# Side-chain replacements in a minibinder for a divalent cation tolerance protein

## The starting design

The starting design is an 85-residue minibinder that lies against a divalent cation tolerance protein from Actinomycetes with a loop and its second and third helices. Every structure and every effect on binding described here is a computed estimate, plausible but never measured.

Target sequence: MTHVVVITTTATADAAADLGRAAVTRGLAACAQLVGPIRSIYRWEGAVQDDTEHQCWLKTTLEQVEPLTAFITEHHDYDVPEVIALPVVGGSPAYLDWVSAAVR

Starting binder sequence: DDEDEDDDDVPAAREGGGHGRVRTFADARRKMRRRLDLFPTREEGLAAAFRHLDYYGFSSPRQRRKAVRIVDAYFAARDAARRRR

Predicted complex (target, then binder):
Amino acid sequence: MTHVVVITTTATADAAADLGRAAVTRGLAACAQLVGPIRSIYRWEGAVQDDTEHQCWLKTTLEQVEPLTAFITEHHDYDVPEVIALPVVGGSPAYLDWVSAAVR
Amino acid sequence: DDEDEDDDDVPAAREGGGHGRVRTFADARRKMRRRLDLFPTREEGLAAAFRHLDYYGFSSPRQRRKAVRIVDAYFAARDAARRRR
Repeated sequence: MTHVVVITTTATADAAADLGRAAVTRGLAACAQLVGPIRSIYRWEGAVQDDTEHQCWLKTTLEQVEPLTAFITEHHDYDVPEVIALPVVGGSPAYLDWVSAAVR
Repeated sequence: DDEDEDDDDVPAAREGGGHGRVRTFADARRKMRRRLDLFPTREEGLAAAFRHLDYYGFSSPRQRRKAVRIVDAYFAARDAARRRR
């Protein structure tokens, strides 16, 4: 079983919380952890931006990445939302087993 | 006058950060509408809709009335679809 952290970034803490709560409620993720505020520096439409943003970190399994990404994209305020998946290369077995049991 | 009278071109007080800014009331209410599926109840959906619109500066009585109508229509349709099953 491959475990994954999916990260998405939003304009407000409330938006991150809304996505995280719904993802957990639907069984797309076992856990949603809200991280922020963060400071994002990036180029967009020809100019360097410097924004305050917020993140939702979602603990899930590889099988859930595709439906979770589609879910987040559909409900996200951004036209080009950050939704990325990072593999969990190891961890406490009891925690990872719980993640697998909690999704779907 | 029609309560639906159009504020769609009213510019946002705050466009938000990130990729895909909200520039007008039309942008904000369209994105608000798409998010209603996140909420299990009308009450939670409406509270979230007001928070979303307030963030962008859309809190006039007319804008709030339009938000209420959009939220009510969404949940009425969802409830009707669920009864057909």

In the binder's loop, His19 rests against the target's Tyr42, Trp44 and Val80 and forms backbone hydrogen bonds with Asp79 and Val80. On the second helix, Leu38 sits among the target's Asp18, Leu19, Ala22, Phe71 and His75, and Asp37 pairs with the target's Arg26. The binder's Lys31, Arg35 and Arg51 meet target aspartates.

Each round compares one replacement with the incumbent, the best design up to that point.

## Tyrosine in place of Leu38

With tyrosine in place of the binder's Leu38, the complex is predicted to be far less stable. Leucine lies in a largely nonpolar patch around the target's Leu19, Ala22 and Phe71, whereas the variant cannot be placed reliably on the target. A rigid ring with a polar tip probably fits this patch poorly, and leucine stays.

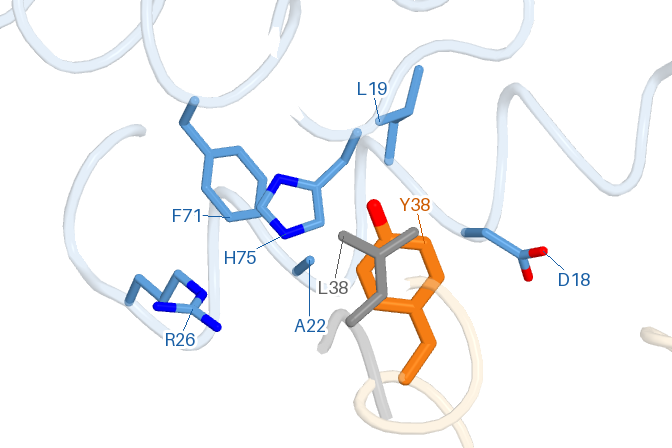
Tyrosine in place of Leu38 near the target's Leu19, Ala22, Phe71 and His75, with the old side chain gray, the new one orange and target residues blue. Each close-up shows one of several predicted models, with close polar atoms joined by dashes; a bond that most other predictions lack is treated as absent in the text.

## Methionine in place of His19

Given methionine in place of the binder's His19, the variant is expected to roughly equal the incumbent in binding. Methionine touches the same target residues, Tyr42, Trp44 and Val80, and keeps the backbone hydrogen bonds. The histidine ring therefore seems dispensable, but the incumbent is unchanged.

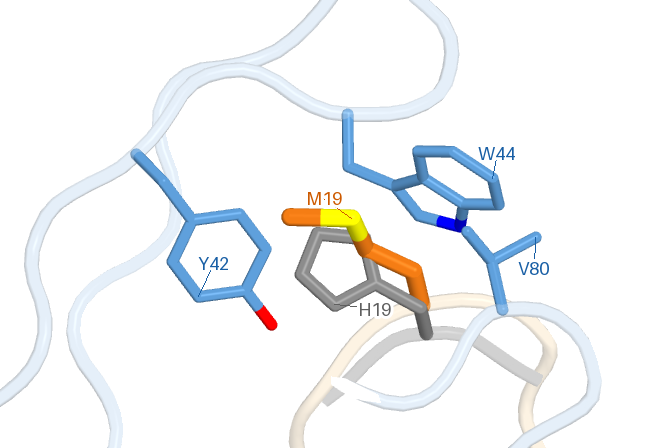
Methionine in place of His19, with the target's Tyr42, Trp44 and Val80.

## Proline in place of His19

Proline in place of the binder's His19 produces about equivalent predicted binding. It still touches the target's Trp44 and Val80 but loses Tyr42 and the backbone hydrogen bonds, consistent with its lack of an amide hydrogen. The binder's Arg51 also loses its salt bridge to the target's Asp18. Neighbouring Gly20 gains a backbone bond to the target's Asp79, which may compensate. Histidine stays.

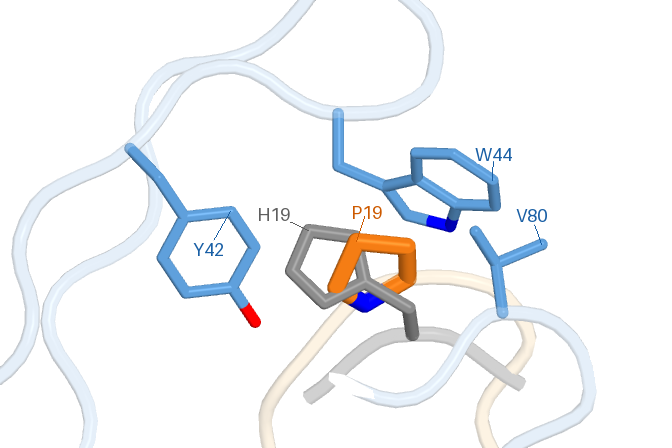
Proline in place of His19, with the target's Tyr42, Trp44 and Val80.

## Tyrosine in place of Asp37

With tyrosine in place of the binder's Asp37, modelled recognition of the target is far poorer than in the incumbent. Aspartate holds the target's Arg26 through a salt bridge and a backbone hydrogen bond, and also hydrogen-bonds to His75. The variant has no dependable modelled position, plausibly because a bulky neutral ring cannot supply that charge pairing. Aspartate is retained.

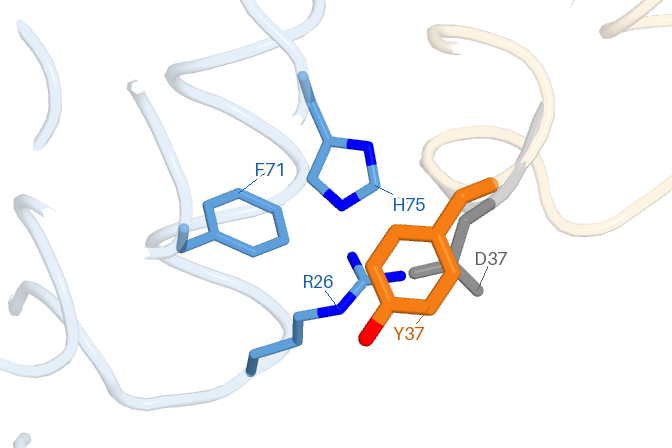
Tyrosine in place of Asp37, with the target's Arg26, Phe71 and His75.

## Tyrosine in place of Arg51

Versus the incumbent, the binder with tyrosine in place of Arg51 is predicted to bind worse. Arginine reaches from the third helix to bridge the target's Asp14 and Asp18. The variant's placement is uncertain, but the loss of a positive charge facing these acids is a likely cause. Arginine stays.

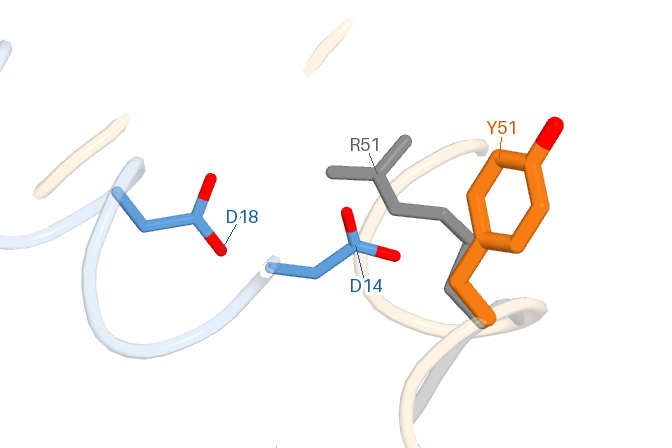
Tyrosine in place of Arg51, with the target's Asp14 and Asp18.

## Lysine in place of His19

With lysine in place of the binder's His19, the modelled complex is more stable. Lysine keeps the backbone hydrogen bonds and the contact with the target's Tyr42, trades side-chain contact with Trp44 and Val80 for Tyr78, and forms a salt bridge with Glu53. That bridge, unavailable to methionine or proline, probably explains the gain.

Elsewhere, the binder's Gly20 gains a backbone bond to the target's Asp79, while its Arg21 releases Gln49 and its Arg35 releases Ala15 and Asp77. The variant becomes the incumbent.

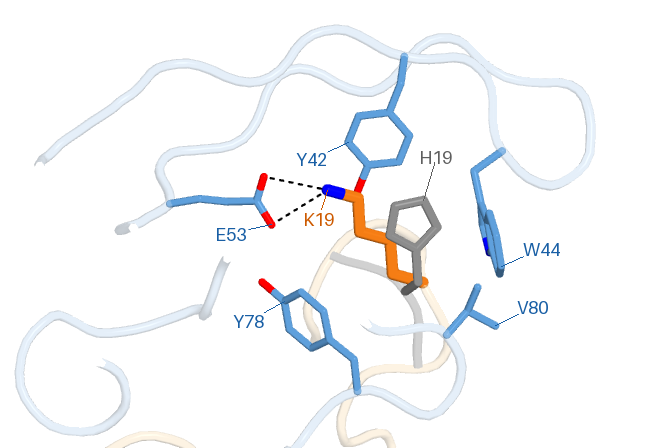
Lysine in place of His19, with the target's Tyr42, Trp44, Glu53, Tyr78 and Val80.

## Methionine in place of Leu38

Given methionine in place of the binder's Leu38, the variant is expected to surpass the incumbent in binding. In the incumbent, leucine reaches only the target's Asp18, Phe71 and His75. Methionine keeps these and recovers Leu19 and Ala22, although the binder's Arg23 loses a salt bridge to the target's Glu45. A flexible, nonpolar chain appears to fill the patch better than branched leucine or bulky tyrosine. Met38 is carried forward.

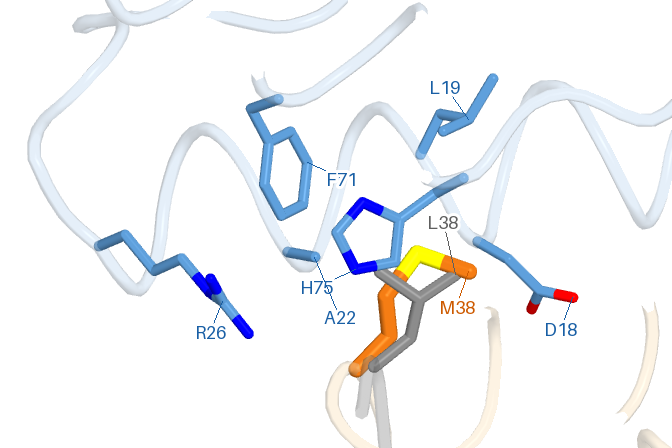
Methionine in place of Leu38, with the target's Asp18, Leu19, Ala22, Phe71 and His75.

## Proline in place of Val22

Proline in place of the binder's Val22 produces tighter predicted binding than the incumbent. Valine only grazes the target's Asp77, whereas proline settles against it, and the binder's Tyr56 gains contact with the same residue. Proline restricts the backbone and may hold the loop in a suitable shape. It joins Lys19 and Met38 in the incumbent.

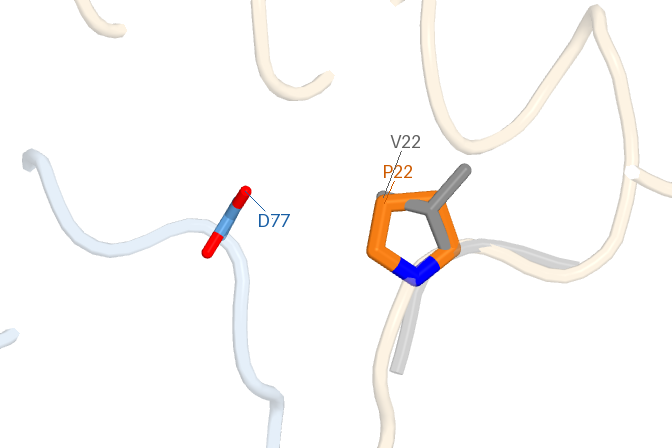
Proline in place of Val22, with the target's Asp77.

## Lysine in place of Gly20

With lysine in place of the binder's Gly20, predicted recognition is poorer than in the incumbent. The backbone bond to the target's Asp79 survives, and the new side chain reaches Tyr42, Tyr78 and Glu53. However, the binder's Lys19 loses exactly those partners and shifts to Trp44. The lysines seem to compete for one site, and a new hydrogen bond from the binder's Arg34 to the target's Glu74 backbone does not make up the difference. Glycine stays.

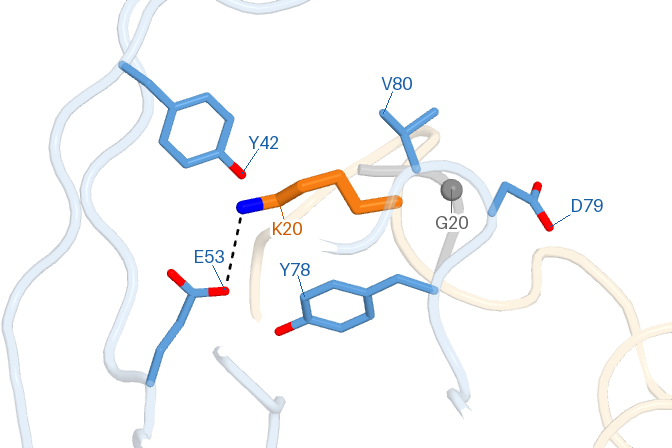
Lysine in place of Gly20, with the target's Tyr42, Glu53, Tyr78 and Asp79.

## Tyrosine in place of Phe39

Versus the incumbent, the binder with tyrosine in place of Phe39 is predicted to bind about equally well. Both rings lean on the target's Asp18, and the hydroxyl adds a hydrogen bond to it. That bond may merely replace one with water, and phenylalanine is kept.

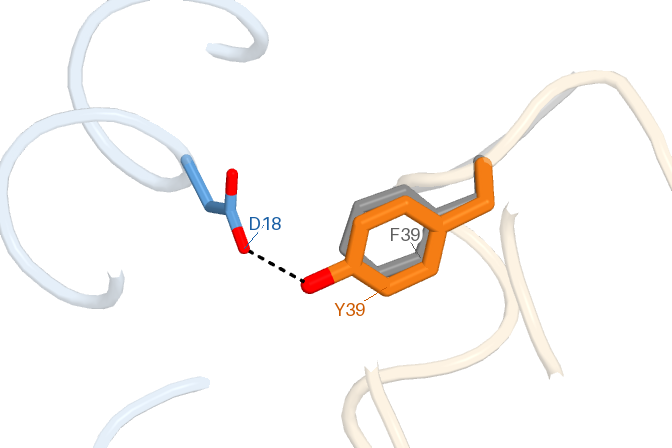
Tyrosine in place of Phe39, with the target's Asp18.

## Tyrosine in place of Arg35

With tyrosine in place of the binder's Arg35, the computed complex is less stable. Arginine forms a salt bridge with the target's Asp18 and lies against His75, whereas tyrosine just brushes His75. The binder's Asp37 and Tyr56 also lose close contact with the target's His75 and Asp77, respectively.

The binder's Gly17 gains a backbone bond to the target's Gln49, and its Asp27 no longer sits near the like-charged Asp79. The lost bridge and packing apparently outweigh these gains, and arginine stays.

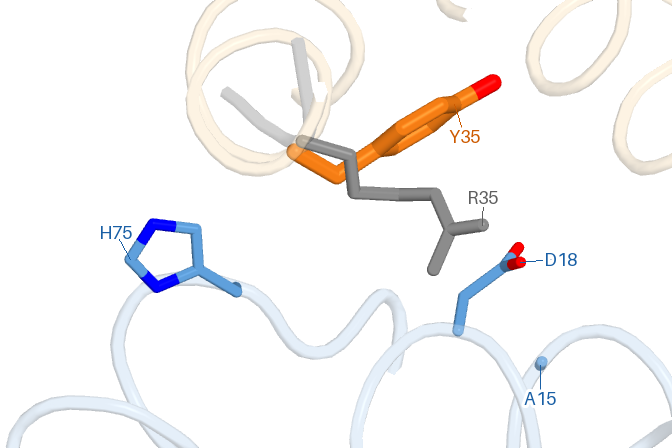
Tyrosine in place of Arg35, with the target's Ala15, Asp18 and His75.

## Arginine in place of Ala13

Given arginine in place of the binder's Ala13, the variant is expected to roughly match the incumbent in binding. Neither side chain makes lasting contact with the target from this loop position, so the added charge presumably finds no partner. Alanine is retained.

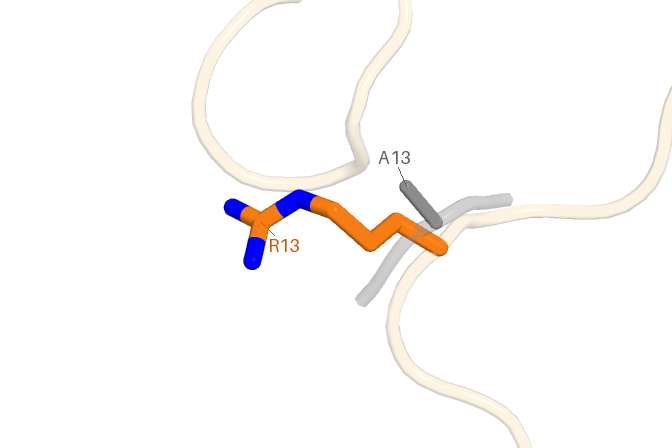
Arginine in place of Ala13, with no target residue close enough to be drawn.

## Tyrosine in place of Lys31

Tyrosine in place of the binder's Lys31 produces looser predicted binding. It still touches the target's Asp77 but loses the hydrogen bond to that residue's backbone, and the salt bridge with Asp79 becomes a hydrogen bond. The binder's Tyr56 also leaves the target's Asp77. Although the close approach of the binder's Asp27 to Asp79 disappears, this acidic target loop seems to prefer a positive partner. Lysine stays.

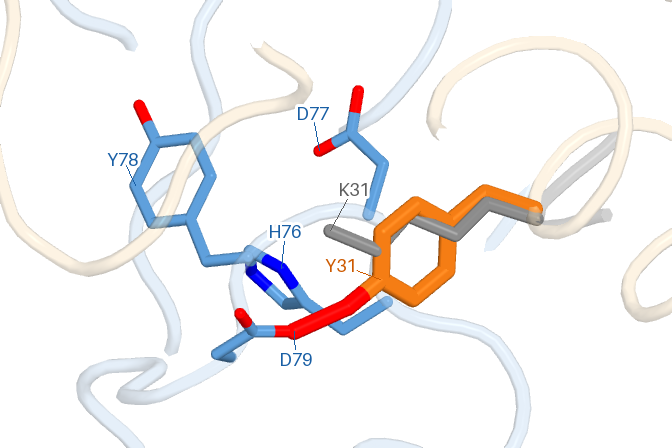
Tyrosine in place of Lys31, with the target's His76, Asp77, Tyr78 and Asp79.

## Lysine in place of Arg34

With lysine in place of the binder's Arg34, modelled recognition is about equal to that of the incumbent. Arginine hydrogen-bonds to the backbone of the target's His76, while lysine lies against Glu74 and forms a salt bridge with it. The exchange appears even, and arginine is kept.

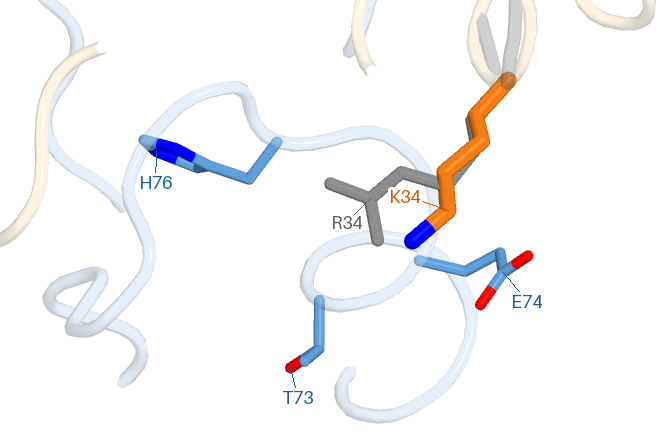
Lysine in place of Arg34, with the target's Thr73, Glu74 and His76.

## Arginine in place of Met38

Versus the incumbent, the binder with arginine in place of Met38 is predicted to bind far worse. Arginine retains the target's Asp18, Ala22, Phe71 and His75 but loses Leu19. That small change hardly explains so large a drop. The likelier cost is placing a charge in a mostly nonpolar patch without a salt bridge. Methionine stays.

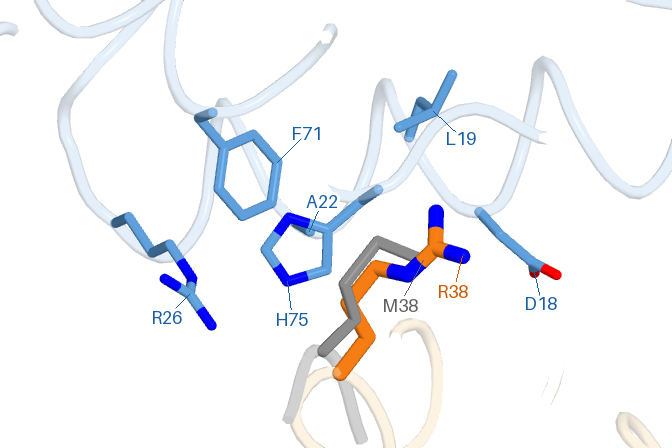
Arginine in place of Met38, with the target's Asp18, Leu19, Ala22, Phe71 and His75.

## Glutamine in place of Arg21

With glutamine in place of the binder's Arg21, the complex is predicted to be about equally stable. Arginine forms salt bridges with the target's Asp51 and Glu53 and hydrogen bonds with Tyr42 and Tyr78, whereas glutamine only rests against Tyr78. The contacts do not explain why losing so much costs so little. The incumbent is unchanged.

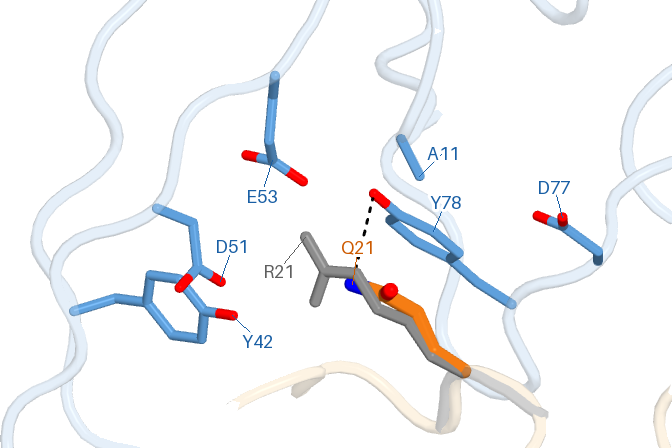
Glutamine in place of Arg21, with the target's Tyr42, Asp51, Glu53 and Tyr78.

## The final design

The best design carries lysine in place of His19, proline in place of Val22 and methionine in place of Leu38. It is predicted to bind far better than the starting design, and its interface is modelled with confidence.

Final binder sequence: DDEDEDDDDVPAAREGGGKGRPRTFADARRKMRRRLDMFPTREEGLAAAFRHLDYYGFSSPRQRRKAVRIVDAYFAARDAARRRR

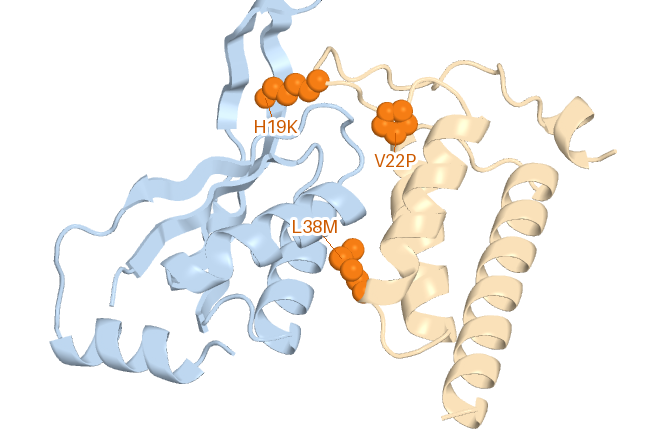
The whole final complex, with the target pale blue, the binder pale orange and the side chains that differ from the start as orange spheres.

## What the target wants from a binder

The predictions favor a flexible, nonpolar side chain at binder position 38, with methionine the best of those tried against the target's Leu19, Ala22 and Phe71. Around it they favor complementary charges: the binder's Asp37 facing Arg26, Arg35 facing Asp18, Arg51 facing Asp14 and Asp18, and Lys31 facing Asp79.

In the binder's loop, they favor lysine at 19 to reach the target's Glu53, glycine beside it at 20, and proline at 22 against the target's Asp77. Binder positions 13, 21, 34 and 39 tolerate the replacements tried, without predicted gain.

The changes to avoid, according to the predictions, are tyrosine or arginine at 38, tyrosine in place of the charged residues at 31, 35, 37 and 51, and a lysine at 20 that displaces its neighbour.